Designing a minibinder against a pyridoxamine 5'-phosphate oxidase domain protein

The target is a pyridoxamine 5'-phosphate oxidase N-terminal domain-containing protein from unclassified Chloroflexota.

Target sequence: MNTKRAKRKRTSASATPRRGRPTMPEGYISAKSARGMVPWSRAQELLQGASGYWLSTTDPDGAPHLVQQWGAWINDRWFFEGSPEARWARNLARDPRAVMSVERGSEIVIVYGTVRLGVKEERDILEDVARSYVKKYGRGYDYKPTADEFETRGINALVPSKALSWDVKTFGKSPTRFLFAAEP

Starting binder: GLTPVEKADIAKYREIMARLKKHPSLAKFAENPFAVDIDPKLHEAMMEFLKTLTEEEKRIFWRYAIGSQD

Folding the sequences together gives this model.
Amino acid sequence: MNTKRAKRKRTSASATPRRGRPTMPEGYISAKSARGMVPWSRAQELLQGASGYWLSTTDPDGAPHLVQQWGAWINDRWFFEGSPEARWARNLARDPRAVMSVERGSEIVIVYGTVRLGVKEERDILEDVARSYVKKYGRGYDYKPTADEFETRGINALVPSKALSWDVKTFGKSPTRFLFAAEP
Amino acid sequence: GLTPVEKADIAKYREIMARLKKHPSLAKFAENPFAVDIDPKLHEAMMEFLKTLTEEEKRIFWRYAIGSQD
Repeated sequence: MNTKRAKRKRTSASATPRRGRPTMPEGYISAKSARGMVPWSRAQELLQGASGYWLSTTDPDGAPHLVQQWGAWINDRWFFEGSPEARWARNLARDPRAVMSVERGSEIVIVYGTVRLGVKEERDILEDVARSYVKKYGRGYDYKPTADEFETRGINALVPSKALSWDVKTFGKSPTRFLFAAEP
Repeated sequence: GLTPVEKADIAKYREIMARLKKHPSLAKFAENPFAVDIDPKLHEAMMEFLKTLTEEEKRIFWRYAIGSQD
């Protein structure tokens, strides 16, 4: 069947985040030109293609907490799920600030933002999230969640404020910062 | 506060985990859920165990298993 029945979100790629150089300590030499910076499309490829994501949250005493998650990068948000009893979930209920990171070989993306727990999303977004989960986890784990289940049970979304990316192989020129527009 | 759906899901997840912990080959998986990625015999046994679950139970199991170790 090759029908274009249900409308997938075809224009989810909103405005590209503003790209620039990371802030450096005083006295450090940083590249001034854009040459060698990571394109946002490449950072998106890493975020979209990852199966495992590292999630950092803040414990009640301010200490960092780190856990690995499954998830999907859709519409410039990171969607993930899990038990509301988990430490990261209790942490985020108190303090929604979070950091997520992925790596592939020498390439790294770090995303800073805030998590909205159990959000209500548009159906077409939930269908894209489900499709991503089935692609990543369906064969090896027999895990095939549906958009109906995400709608009924809720899903979490990290809303980015900034991201950092680089390739260790080209570290002299690749470090890049992406700044996201605040949500309306 | 937990929603009614969350309360029901957590109760089901705990039931599934209790069965897993009593499984002759899979008790080790309850201690290390990533062992299925390293040990092919554990992976095969886990897939057979999952076949005993309904589709909804499998979805509840994975939703609540990943990232829950503390």

All structures and binding outcomes here are computed predictions, not measurements.

1. Q: Binder Val5 grazes target Arg153, while binder Ile38 has no steady contact. Is complex formation favoured or disfavoured by V5I/I38T? A: Favoured, in the prediction, and this variant becomes the parent sequence. Ile5 rests against target Arg153, so its extra carbon may help, though neither change is tested alone.

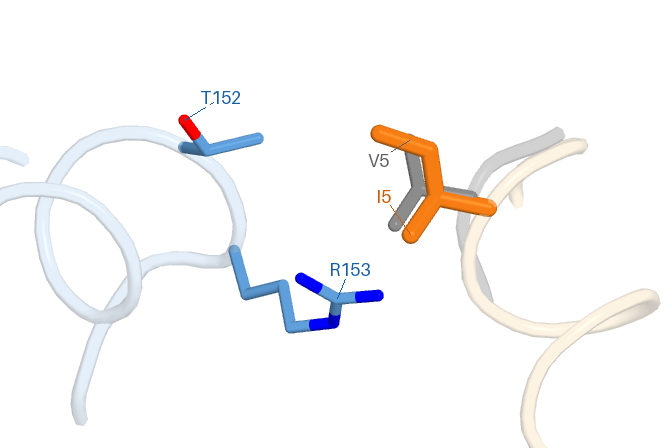
V5I beside target Thr152 and Arg153, with the old side chain gray, the new one orange and target residues blue. The close-ups each come from a single predicted structure, whose polar contacts are dashed; the description keeps to bonds found in a majority of the models.

2. Q: Binder Ile10 touches target Glu85, binder Phe34 brushes target Gln68, and binder Arg59 forms a salt bridge with target Glu149. Does I10V/F34Y/R59K make the binder stick better? A: No, predicted binding stays roughly where it was, and the parent sequence stands. Val10 and Lys59 preserve the old contacts, which may explain the tie. Tyr34 adds a hydrogen bond to the target's Gln68 backbone, while binder Arg63 loses one.

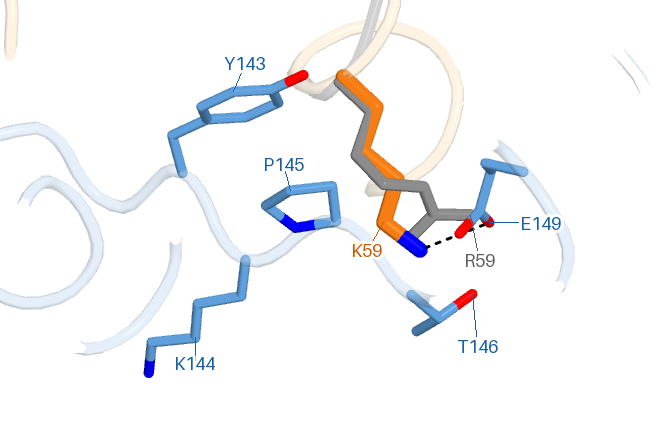
R59K beside target Tyr143, Pro145 and Glu149.

3. Q: Binder Lys58 and Arg63 pair with target Asp142 and Glu81, respectively. Arg63 also hydrogen-bonds to the target backbone at Arg153 and Gly154, and the binder's Gly67 backbone bonds to target Trp88. Is K58I/R63K/G67V an upgrade? A: No, it is a large predicted downgrade. All these polar links disappear, and Lys63 sits near the like charge of target Arg153. The losses probably add up, but their shares are unknown.

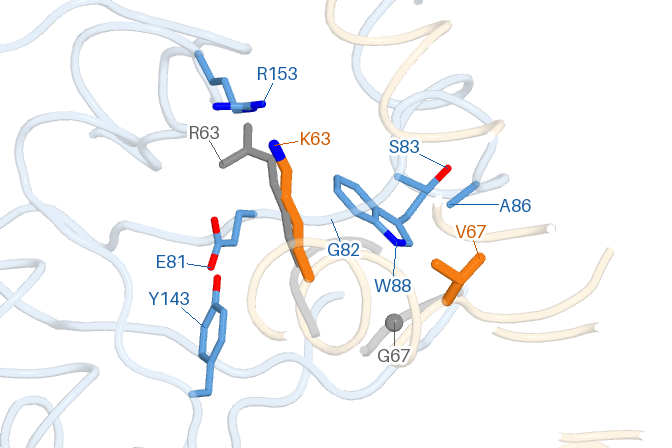
R63K/G67V near target Glu81, Ser83, Trp88 and Arg153.

4. Q: Binder Glu6 meets target Pro84, binder Phe34 skims target Gln68, and binder Ile66 lies against target Gln69 and Trp70. Is E6D/F34Y/I66M better, worse or a tie? A: A predicted tie, so it is not kept. Asp6 still reaches target Pro84, Tyr34 bonds to the target's Gln68 backbone, and Met66 retains only target Trp70. Small gains and losses may cancel.

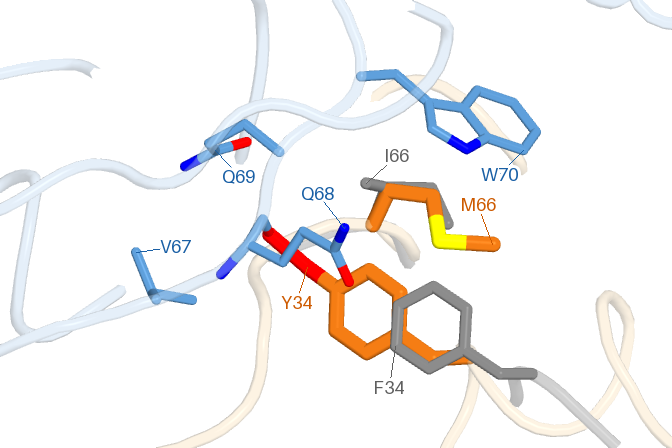
I66M/F34Y near target Gln68, Gln69 and Trp70.

5. Q: Binder Asp9 forms a salt bridge with target Arg153, and binder Asp37 hydrogen-bonds to target Tyr141. Is complex formation favoured or disfavoured by D9K/D37A? A: Strongly disfavoured, as modelled. Both links vanish, and target Arg153 also loses its contacts with binder Ile5 and Glu56. Reversing a charge beside this arginine is a plausible cause, though Ala37's inability to make the hydrogen bond may contribute.

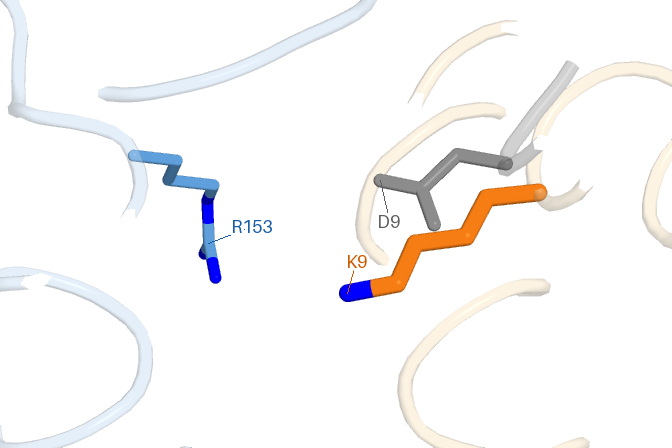
D9K beside target Arg153.

6. Q: Binder Ile10 touches target Glu85, while binder Arg63 holds target Glu81 and nearby backbone. Does I10R/R63W make the binder stick better? A: No, predicted binding is worse. Arg10 pairs with target Glu85, but binder Arg14 loses that pairing. Trp63 lies against target Glu81, Gly82 and Arg153 without arginine's salt bridge or hydrogen bonds, suggesting that bulk is a poor substitute for them.

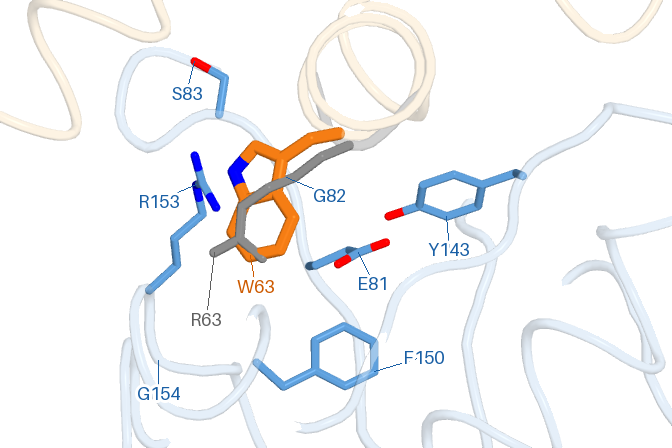
R63W among target Glu81, Gly82, Arg153 and Gly154.

7. Q: Binder Phe34 and Gln69 only just reach target Gln68 and Val67, respectively. Is F34S/Q69N an upgrade over the parent sequence? A: No, it is a predicted sideways move and is set aside. Ser34 still grazes target Gln68, and Asn69 has no steady partner. Such marginal contacts probably leave little to lose.

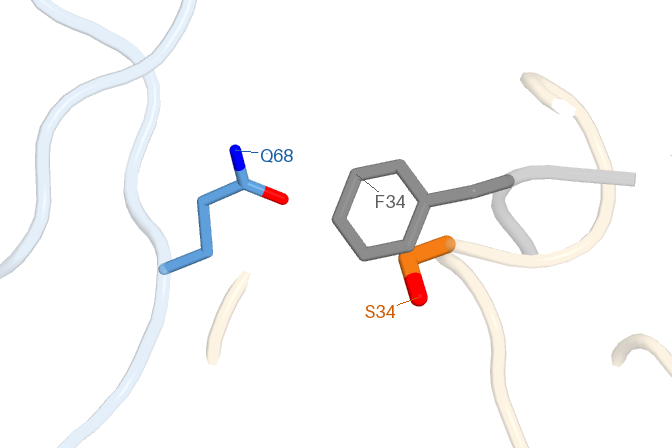
F34S beside target Gln68.

8. Q: Binder Asp9 pairs with target Arg153, and binder Gly67 bonds to target Trp88. Binder Trp62 nestles among target Trp70, Tyr141 and Tyr143, hydrogen-bonding to the Tyr141 backbone. Is D9E/W62I/G67Q better, worse or a tie? A: Far worse, by prediction. Glu9 keeps the salt bridge, but Ile62 loses both links to target Tyr141. Gln67 keeps its backbone bond while adding bulk against target Trp70 and Glu81. Losing the indole ring probably hurts, and crowding at binder position 67 may too.

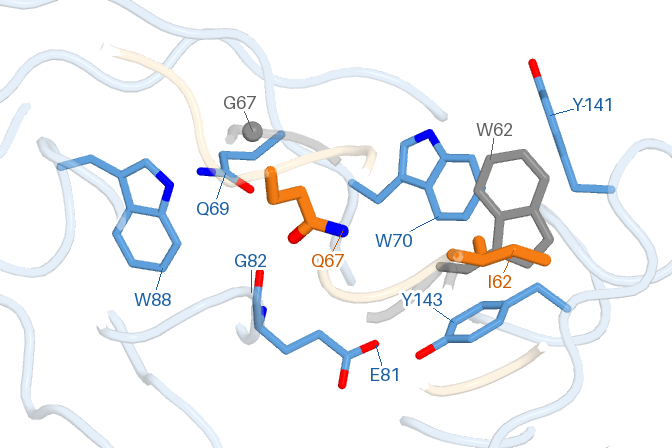
G67Q/W62I among target Trp70, Glu81, Trp88, Tyr141 and Tyr143.

9. Q: Binder Arg59 runs along target Tyr143 and Pro145 and pairs with Glu149, while binder Trp62 occupies the target's aromatic cluster. Is complex formation favoured or disfavoured by R59L/W62Y? A: Disfavoured, in the model. Leu59 keeps its neighbours but loses the salt bridge, and Tyr62 reproduces tryptophan's contacts. A nonpolar side chain beside an acid, or the smaller ring, could be responsible.

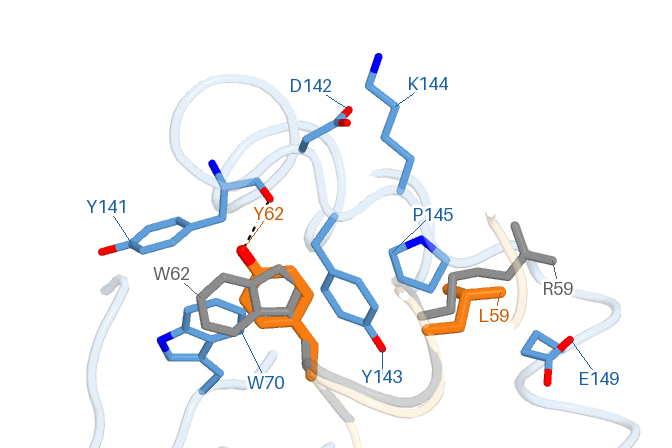
R59L/W62Y near target Trp70, Tyr141, Tyr143 and Glu149.

10. Q: Binder Ile10 touches target Glu85, binder Arg14 forms a salt bridge with it, and binder Ser68 brushes target Ala86. Does I10A/R14A/S68N make the binder stick better? A: No, expected binding is about the same, and the parent sequence stays. The alanines largely release target Glu85, which binder Leu2 now meets, while Asn68 remains marginal. That salt bridge appears dispensable.

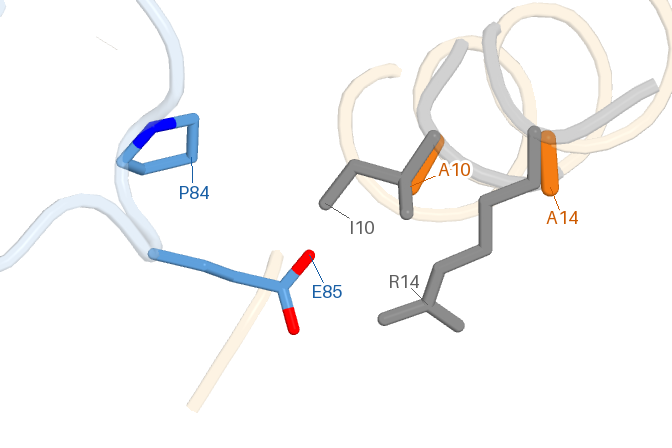
I10A/R14A beside target Pro84 and Glu85.

11. Q: Binder Ile5 leans on target Arg153, which binder Ile60 just reaches. Is I5T/I60L an upgrade? A: No, the prediction is a sideways move, leaving the parent sequence in place. Thr5 maintains the contact and Leu60 has no steady one. Threonine, branched like isoleucine, may offer a similar surface.

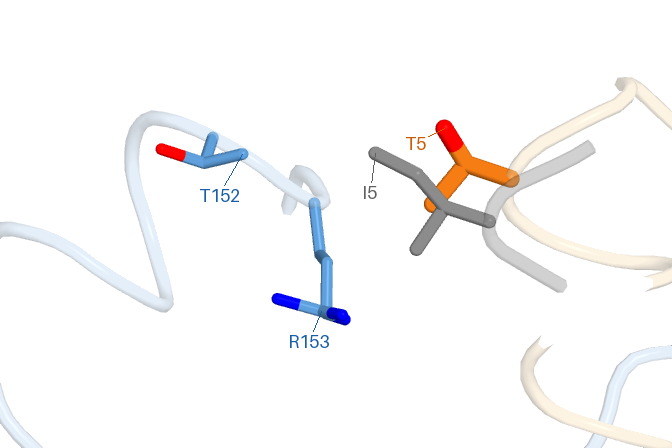
I5T beside target Thr152 and Arg153.

12. Q: Binder Asp9 pairs with target Arg153, binder Trp62 sits in the aromatic cluster, and binder Tyr64 covers target Ser83. Is D9Y/W62Y/Y64Q better, worse or a tie? A: Far worse, as computed. Tyr62 keeps the cluster contacts and Gln64 adds a hydrogen bond to target Ser83. However, target Arg153 loses its salt bridges to binder positions 9 and 56 and its backbone bond to binder Arg63. As with D9K/D37A, disrupting this network is a likely cost, though not an isolated one.

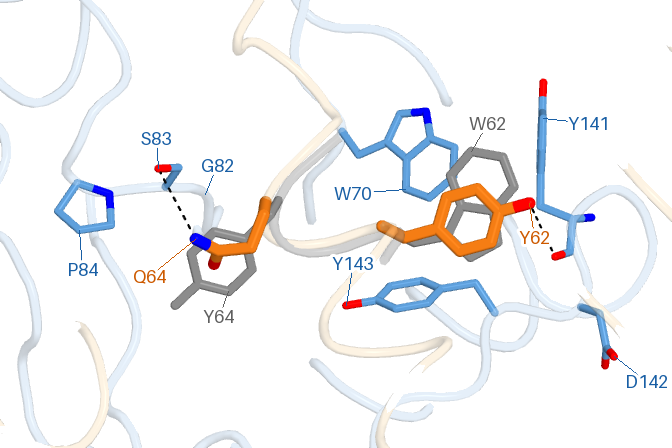
W62Y/Y64Q near target Trp70, Ser83, Tyr141 and Tyr143.

13. Q: Binder Leu2 rests on target Pro84, and binder Arg59 contacts target Tyr143, Pro145 and Glu149. Is complex formation favoured or disfavoured by L2Y/R59Q? A: Favoured, by prediction, making this the parent sequence. Tyr2 spans target Pro84 and Glu85, while Gln59 trades the salt bridge with target Glu149 for a hydrogen bond to target Arg153. Either change could help. Taken with the lysine and leucine variants, this suggests that polarity matters more than charge at binder position 59.

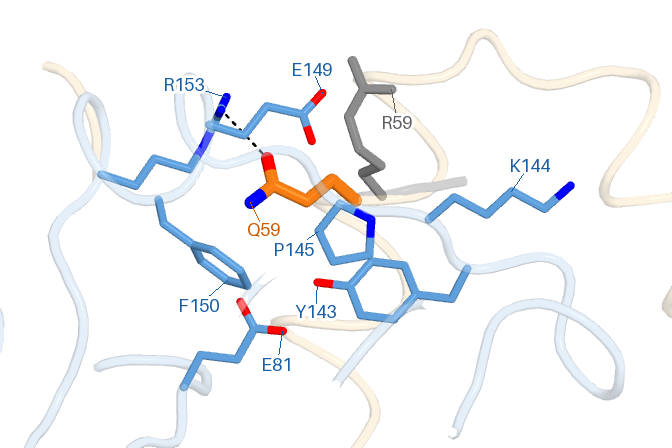
R59Q among target Tyr143, Glu149 and Arg153.

14. Q: Binder Tyr2 covers target Pro84 and Glu85, while binder Asp37 and Trp62 both hydrogen-bond to target Tyr141. Does Y2R/D37M/W62I make the binder stick better? A: No, modelled binding is worse. Arg2 retains only target Pro84. Met37 touches target Tyr141 without a hydrogen bond, and Ile62 loses it altogether. A looser hold on that tyrosine plausibly contributes.

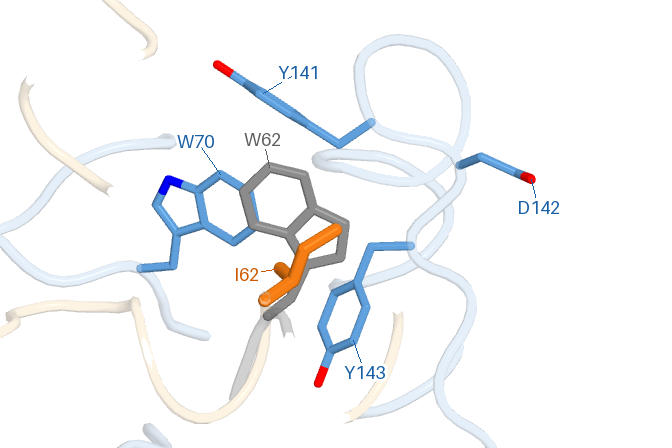
W62I among target Trp70, Tyr141 and Tyr143.

15. Q: Binder His23 has no steady contact, binder Phe34 now lies against target Gln68, and binder Leu50 skims target Tyr141 and Asp142. Is H23Y/F34Y/L50V an upgrade? A: Yes, it is a predicted upgrade and is kept. The new residues have essentially the old contacts, which leaves the gain unexplained. It may be indirect, since binder Asp37 gains a hydrogen bond to target Trp70, and binder His43 and Met47 settle against target Tyr141 and Gly140, respectively.

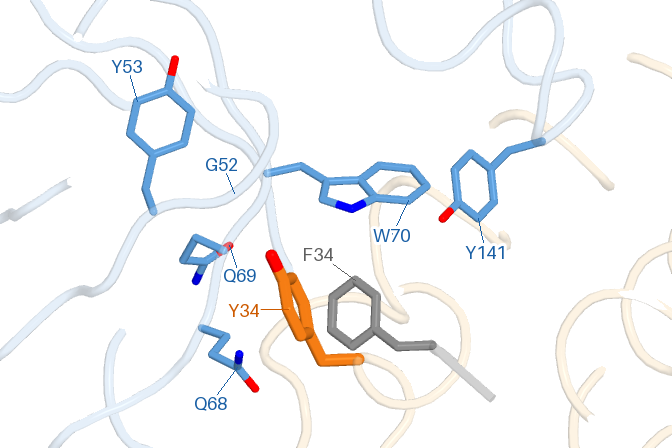
F34Y near target Tyr53, Gln68 and Trp70.

This last variant is the best overall and is predicted to bind far better than the start. It carries L2Y/V5I/H23Y/F34Y/I38T/L50V/R59Q.

Final binder: GYTPIEKADIAKYREIMARLKKYPSLAKFAENPYAVDTDPKLHEAMMEFVKTLTEEEKQIFWRYAIGSQD

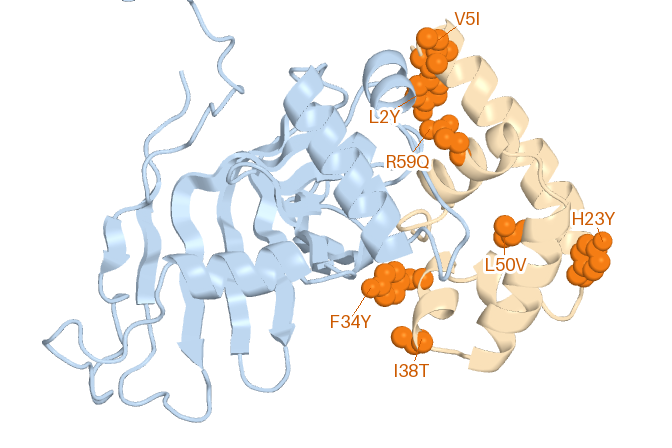
The final complex, with the target pale blue, the binder pale orange and side chains that differ from the start as orange spheres.

Because every variant combines changes, preferences at single positions are inferences. The predictions favour a binder with tryptophan at 62 for target Trp70, Tyr141 and Tyr143, arginine at 63 for target Glu81 and the Arg153 and Gly154 backbone, and an acid at 9 for target Arg153. They also favour keeping binder Asp37 as a hydrogen-bond acceptor, Lys58 opposite target Asp142, and Gly67 beside target Trp88.

Around this core, the binder appears well served by an aromatic residue at 2 and a polar one at 59, while its positions 10, 14, 34, 68 and 69 tolerate substitution. The predictions argue against removing the acid at 9, shrinking the ring at 62, replacing arginine at 63 or adding bulk at 67.